Side-chain variants of a minibinder against a 4Fe-4S Mo/W bis-MGD-type domain-containing protein

The target is a 4Fe-4S Mo/W bis-MGD-type domain-containing protein from Coriobacteriaceae, possibly a single domain of it.

Target sequence: MADTQALQFHCTTCPSECLLDVVIEKDGDVTRVLSVHGNRCQRGAAFAEQETTCPMRILATTVPVTGGDQPLLPVRTKEAIPRALHMQAMELLRATQAVAPVRMGDVVVPDILDSGVDVVASLDIDCER

Starting binder sequence: SPKRYRIHHISIINEKGEPEDAYFDFSEELMKSESKLLELFLRWLRRMGIEIVSIEVMNLVVN

Folding the sequences together gives this model.
């Protein structure tokens, strides 16, 4: 049975930053947009479609550090990647080990899951004394 | 043996207005005080002006 859901979020594709009222229908794994209100330009509807069917999100997590003054290194994808990849990315990152010293912005995992996006360090970690 | 992880999935809006998914995970070997570590992380996010949208707990099994 299809499930109808009302959502509200701001459009980031135009200077007006319109607050969008979006109604979606979920039928199994399929999501489609039934209506979009509040957009002042055509890009608002496209934004709503992307957000409801293929959401893009920056992935942030931690990985363990060898030889650091802290045991865990915060990392994040440099750009948003499809949310559908996040669990697979987490499995890979769980197996990833960083080695101190680390500087913010250092590439920890290049081109994660062939996404075109690097996972980078979010924080400096110095060597253990 | 397979390892079981409890992941806190934290949906946020960062300081640039971009949506992020943060995954804060623990293993049985790593942590005794999961809630304390999570509390400190959430406090840090709020101090940075980051909006927290939702928090969920998930289980992940990895070998």
């Amino acid at each position: 049975m299809a499930d109808t859901q009302a959502l509200q979020f701001h459009c980031t594709t135009c200077p007006s930053e319109c607050l969008l009222d979006v109604v979606i229908e979920k039928d199994g794994d399929v999501t489609r947009v039934l209506s979009v209100h509040g957009n002042r330009c055509q890009r608002g509807a496209a934004f709503a479609e992307q957000e409801t069917t293929c959401p893009m999100r920056i992935l942030a997590t931690t990985v363990p550090v060898t030889g650091g003054d802290q045991p865990l290194l915060p990392v994040r994808t440099k750009e948003a990647i499809p949310r559908a990849l996040h669990m697979q990315a987490m499995e890979l990152l769980r197996a990833t080990q960083a080695v101190a010293p680390v500087r913010m912005g250092d590439v920890v995992v290049p081109d994660i899951l062939d996404s075109g996006v690097d996972v980078v360090a979010s924080l400096d970690i110095d060597c253990e004394r | 043996s397979p390892k079981r992880y409890r992941i806190h999935h934290i949906s946020i809006i960062n300081e640039k207005g971009e949506p992020e998914d943060a995954y804060f995970d623990f293993s049985e070997e790593l942590m005794k005080s999961e809630s304390k570590l999570l509390e400190l992380f959430l406090r840090w996010l709020r101090r940075m002006g980051i909006e927290i949208v939702s928090i969920e707990v998930m289980n992940l099994v990895v070998n």

All structures and effects on binding reported here come from computation rather than experiment.

The first variant, Y5→I/L60→P, is predicted to be affinity-reducing. In the starting binder, Y5 on the first strand rests against target R94, and L60 on the third strand grazes target E91 and R94. The variant cannot be placed reliably on the target. Isoleucine may lack the ring's reach, and proline may disturb the strand, but the two effects are not separated. The start remains the working design.

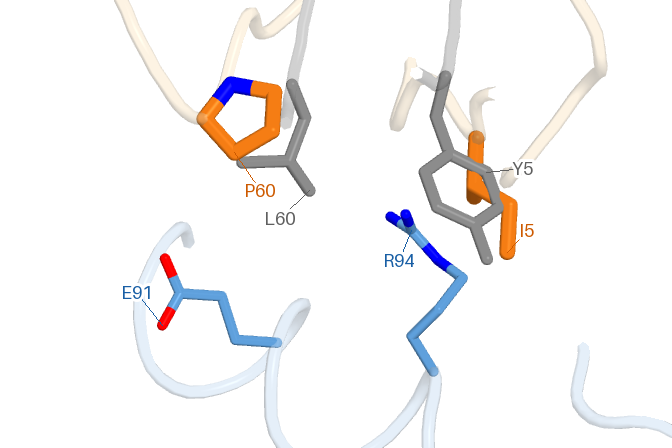
Y5→I/L60→P laid onto the earlier pose near target E91 and R94, with old side chains gray, new ones orange and target residues blue. Dashes in these pictures mark polar contacts in a single prediction; only those that persist from model to model count as bonds in the text.

For Y23→F, the computed binding verdict is unfavorable. Binder Y23, on the second strand, makes backbone hydrogen bonds with target A60 and T61, lies against L59, H86, M87 and M90, and hydrogen-bonds to H86. Phenylalanine lacks only the hydroxyl, yet yields no dependable pose, suggesting that this polar group helps seat the ring. The edit is dropped.

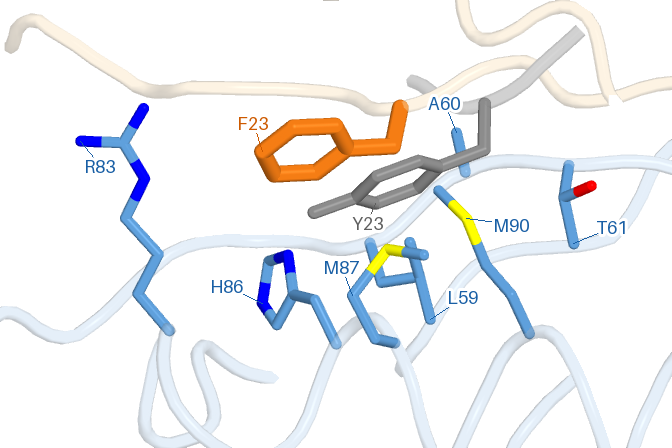
Y23→F among target L59, A60, T61, R83, H86, M87 and M90.

Following F24→L/W44→H, the target is expected to be bound far better than by the working design. Neither original residue has a stable target contact. In the variant the pose shifts: L24 on the second strand meets target T62, while H44 on the helix sits against target P74, S122 and L123 and hydrogen-bonds to S122. Binder A22 and F41 gain packing with target A60 and T62, respectively, although binder D21 loses a hydrogen bond to target H86. The smaller side chains may let strand and helix settle closer to the target, with histidine adding a polar partner for the serine. Both edits enter the working design.

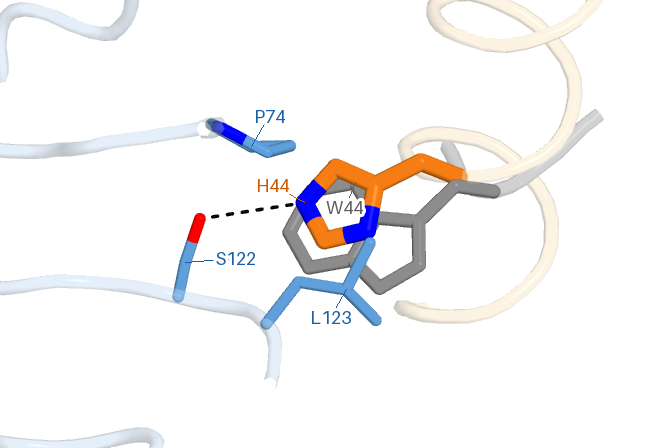
W44→H beside target P74, S122 and L123, with the old binder laid onto the new pose.

Binding-wise, the P19→E/E20→Q/D25→N/H44→F variant is modelled as severely impaired. In the working design, P19 lies against target R57, and E20 and D25 form salt bridges with target R76 and R94. The amides remove both charges, and phenylalanine cannot reproduce the hydrogen bond from H44 to target S122. These losses are plausible causes, although no trustworthy pose confirms them, and the variant is set aside.

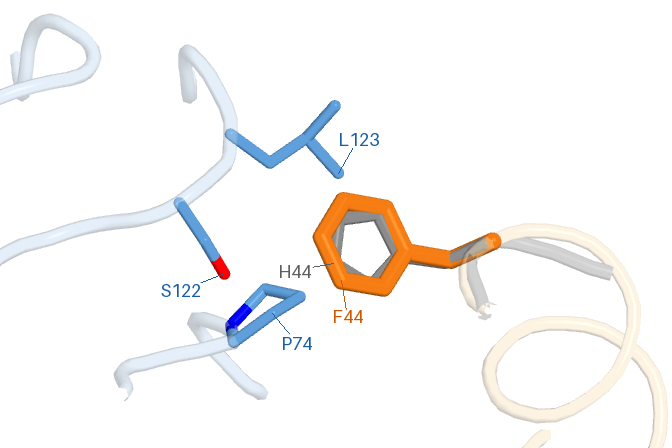
H44→F laid onto the earlier pose, with target P74, S122 and L123.

Applied to this binder, A22→I/Y23→V/L30→Q/H44→Q is predicted to be highly detrimental to binding. Beforehand, binder A22 touches target A60, Y23 covers target L59, M87 and M90, loop residue L30 brushes target L72, and H44 engages the patch around target S122. The new contacts are uncertain. Valine probably covers less of the methionine surface, and glutamine lacks histidine's flat ring, but no single edit can be blamed. None is kept.

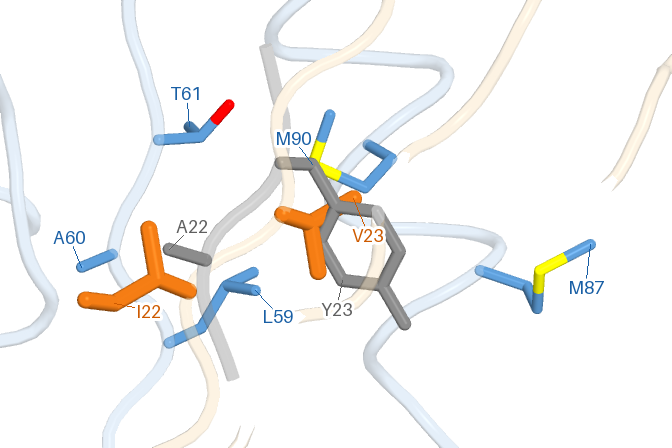
A22→I/Y23→V with target L59, A60, T61, M87 and M90.

Assuming the binder acquires P19→E/M48→E, the complex is expected to be about as stable as before. Binder E19 preserves proline's packing against target R57 and adds a salt bridge to it, but also approaches the like-charged target E51. On the helix, M48 leans on target R76, whereas E48 makes no lasting contact. The gain and the costs may cancel, and the working design is unchanged.

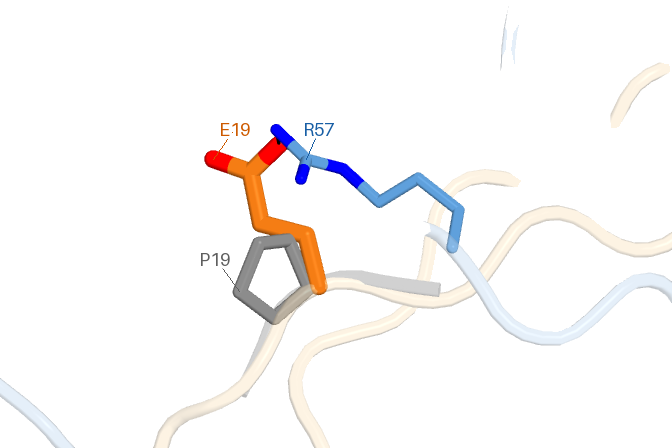
P19→E beside target R57, with the old binder laid onto the new pose.

The predicted annotation for D21→Y/L30→K is strongly affinity-reducing. Binder D21 pairs its backbone with target I58 and A60, contacts H86 and forms a salt bridge with R83, while binder L30 only skims target L72. The variant has no well-defined placement. Tyrosine removes the charge and adds bulk where the two backbones meet, which seems the likelier cause, though the lysine may contribute. Both edits are discarded.

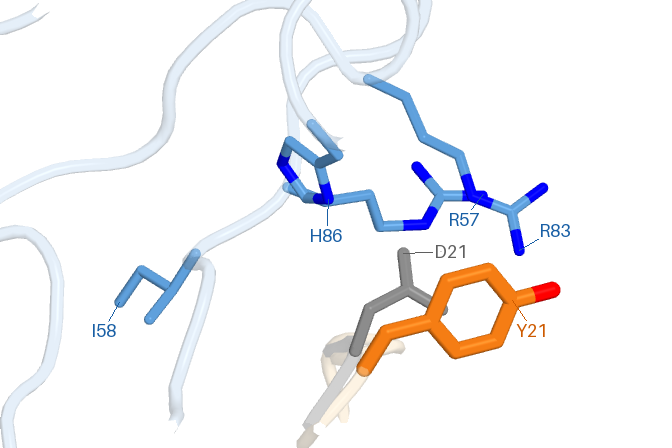
D21→Y laid onto the earlier pose, with target R57, I58, R83 and H86.

Looking at E20→Y, the modelled verdict is very unfavorable. Binder E20 lies along target I58 and pairs its charge with target R76. With tyrosine there, no reliable complex emerges. Because the edit stands alone, it suggests that a bulky neutral ring is a poor substitute for a flexible acid facing this arginine. E20 stays.

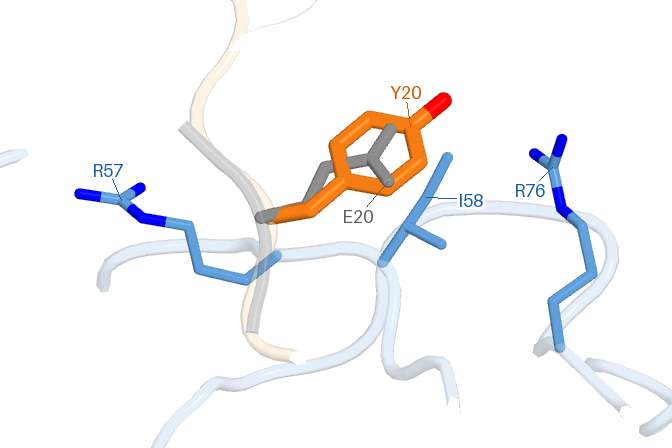
E20→Y with target R57, I58 and R76.

Following D21→L/L60→V, the target is predicted to be bound far worse than by the working design. Binder L21 retains the backbone hydrogen bonds with target I58 and A60 and rests against R57, R83 and H86, but the salt bridge to R83 is gone. Binder V60 gives up only a faint contact with target R94. Nonpolar packing thus appears unable to replace the charge at position 21, although that edit is not isolated. Neither is retained.

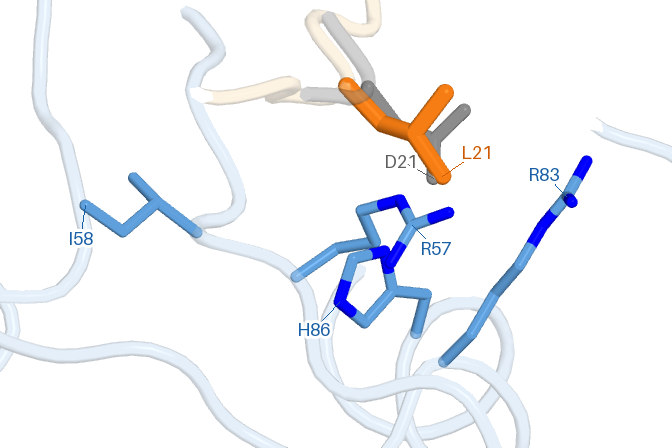
D21→L with target R57, I58, R83 and H86.

In computed binding, the E20→L/L60→E variant is greatly impaired. Leucine cannot maintain the salt bridge from binder E20 to target R76. A glutamate at binder position 60 might in principle reach target R94, which L60 grazes, but the pose is too uncertain to show this. The lost bridge is a reasonable explanation, consistent with E20→Y, and the working design stands.

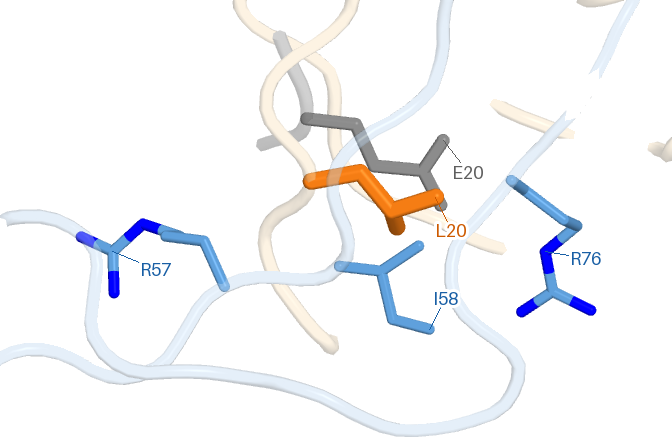
E20→L with target R57, I58 and R76.

In this binder, A22→Y/L60→E is predicted to be very harmful to binding. The small binder A22 fits against target A60, between two binder residues that hydrogen-bond to the target backbone, so a tyrosine could push the paired segments apart. No credible pose is available to check this, and L60→E, shared with the preceding variant, may carry its own cost. The pair is rejected.

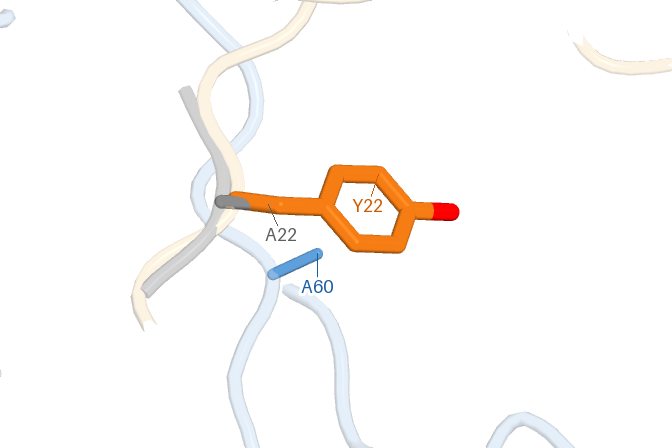
A22→Y beside target A60.

If the binder acquires F26→L, the modelled complex becomes far more stable. Binder F26, on the second strand, has no persistent target contact, and L26 only just reaches target L72. Elsewhere, binder L30 gains packing against target P71, while A22 and L24 lose theirs with target A60 and T62. These contacts do not explain so large a gain, though the smaller residue may let the neighboring loop sit better. L26 joins the working design.

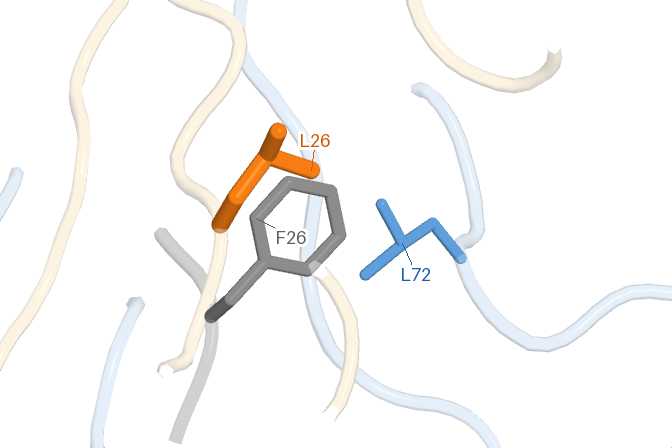
F26→L beside target L72.

The computed annotation for H9→D/Y23→H/F41→L/H44→Q is sharply affinity-reducing. Binder H9 is only marginally in touch with target R83, but the other edits alter established contacts: Y23 with target L59, M87 and M90, F41 with target T61 and T62, and H44 with target P74 and S122. The variant's placement is unresolved. Histidine may be too small and polar for the methionine patch, and the helix loses two rings at once. The edits are not carried forward.

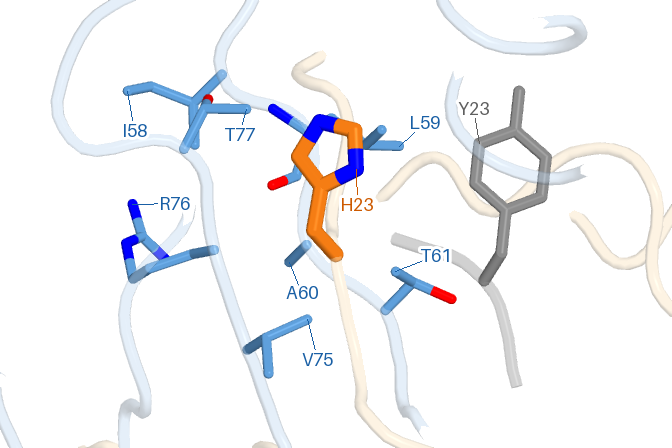
Y23→H laid onto the earlier pose, with target I58, L59, A60, T61, V75, R76 and T77.

For Y23→L/F41→T, the predicted verdict is heavily unfavorable. Both edits replace aromatic residues, binder Y23 over target L59, M87 and M90 and binder F41 against target T61 and T62, and no convincing pose results. Leucine is hydrophobic, so shape and reach may also matter at position 23, although the short threonine could account for the decline too. Both rings are retained.

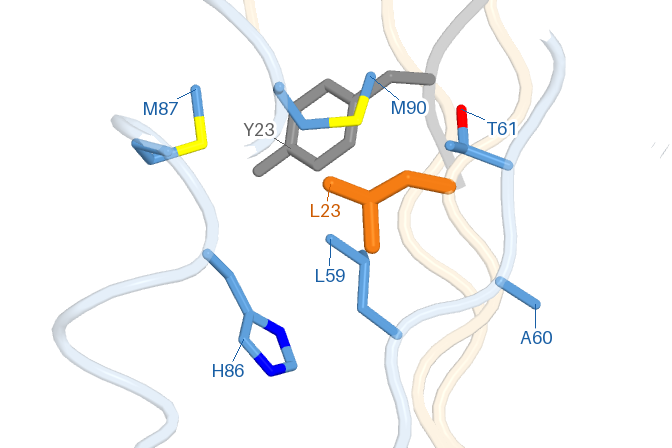
Y23→L with target L59, A60, T61, H86, M87 and M90.

After H9→N/L30→F/L40→I/R47→V, the target is expected to be bound much less well than by the working design. Of these binder residues, only L30 is firmly engaged, against target P71 and L72. H9 and L40 lightly touch target R83 and Q70, and R47 has no regular partner. Phenylalanine might crowd the loop contact, and the two β-branched residues might weaken the helix, but without a reliable pose the cause stays open. The variant is dropped.

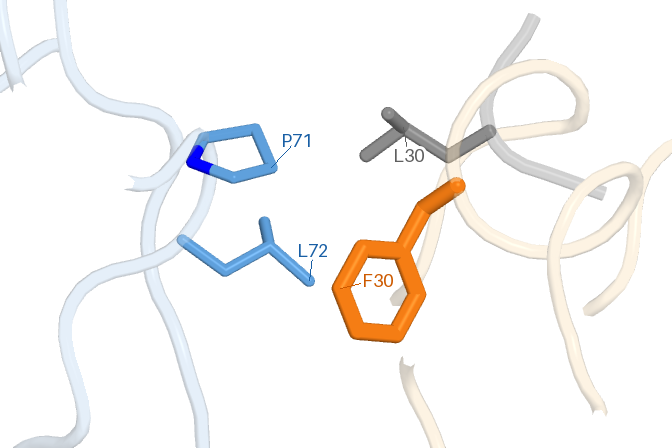
L30→F laid onto the earlier pose, with target P71 and L72.

Binding-wise, the I12→V/P19→E/L40→S/F41→Y variant is modelled as improved. Binder E19 again forms a salt bridge with target R57 while lying near target E51. Binder Y41 keeps the contact with target T62 and exchanges T61 for P74. Binder position 12 stays out of contact, and S40 loses the slight touch on target Q70. Along the strand, Y23 gains packing with target T61, and D25 gains a backbone hydrogen bond to target T62 and packing with R94. Since P19→E was predicted to be neutral alongside M48→E, keeping the methionine or adding the tyrosine may matter, but the credit cannot be assigned. All four edits enter the working design.

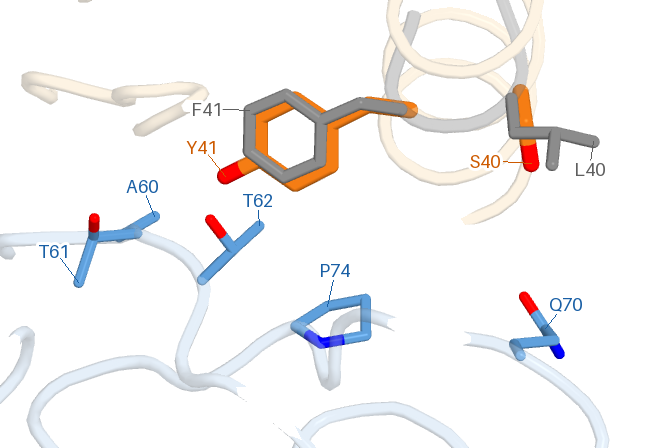
L40→S/F41→Y with target A60, T61, T62, Q70 and P74.

Applied to this design, E20→L/D21→E is predicted to be detrimental to binding. Binder L20 still lies on target I58 but forfeits the salt bridge to R76. Binder E21 preserves the backbone pairing and the bridge to target R83 and now touches R57, but lacks the hydrogen bond to target H86 that D21 has regained in the working design. Binder E19 and M48 also lose their packing with target R57 and R76. The missing charge at position 20 is again a likely contributor, and neither edit is kept.

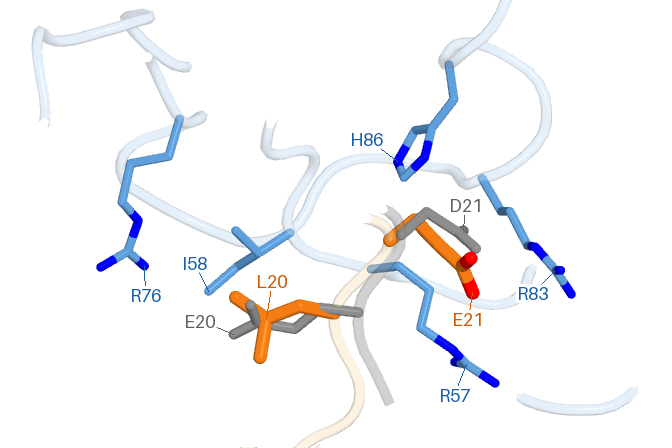
E20→L/D21→E with target R57, I58, R76, R83 and H86.

The best design overall carries I12→V/P19→E/F24→L/F26→L/L40→S/F41→Y/W44→H. It is predicted to bind far better than the start, and its interface is modelled with confidence.

Final binder sequence: SPKRYRIHHISVINEKGEEEDAYLDLSEELMKSESKLLESYLRHLRRMGIEIVSIEVMNLVVN

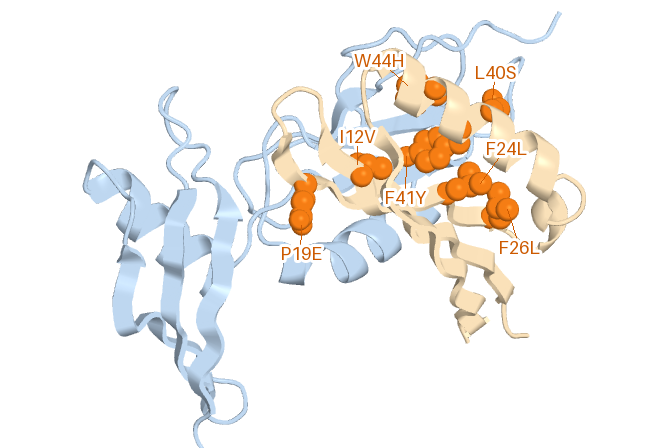
The whole final complex, with the target pale blue, the binder pale orange and side chains that differ from the start as orange spheres.

Against this target, the predictions favor a binder strand that hydrogen-bonds along target I58 to T62 and offers acids to the surrounding arginines: E20 to target R76, D21 to target R83 and D25 to target R94. Binder E19 adds a bridge to target R57, of less certain value. Tyrosine is preferred at binder position 23, over target L59, M87 and M90, and binder Y5 supplies further packing against target R94.

The predictions also favor leucines at binder positions 24 and 26, and a second contact surface formed by the loop and helix. There, L30 and L37 meet target P71, an aromatic residue at 41 covers target T62, H44 combines packing with a hydrogen bond at target S122, and M48 rests on target R76. They disfavor neutral replacements for binder E20 or D21 and every tested replacement for Y23. On the weaker evidence of combined edits, they also argue against bulk at position 22 and against giving up L30, H44 or the ring at position 41.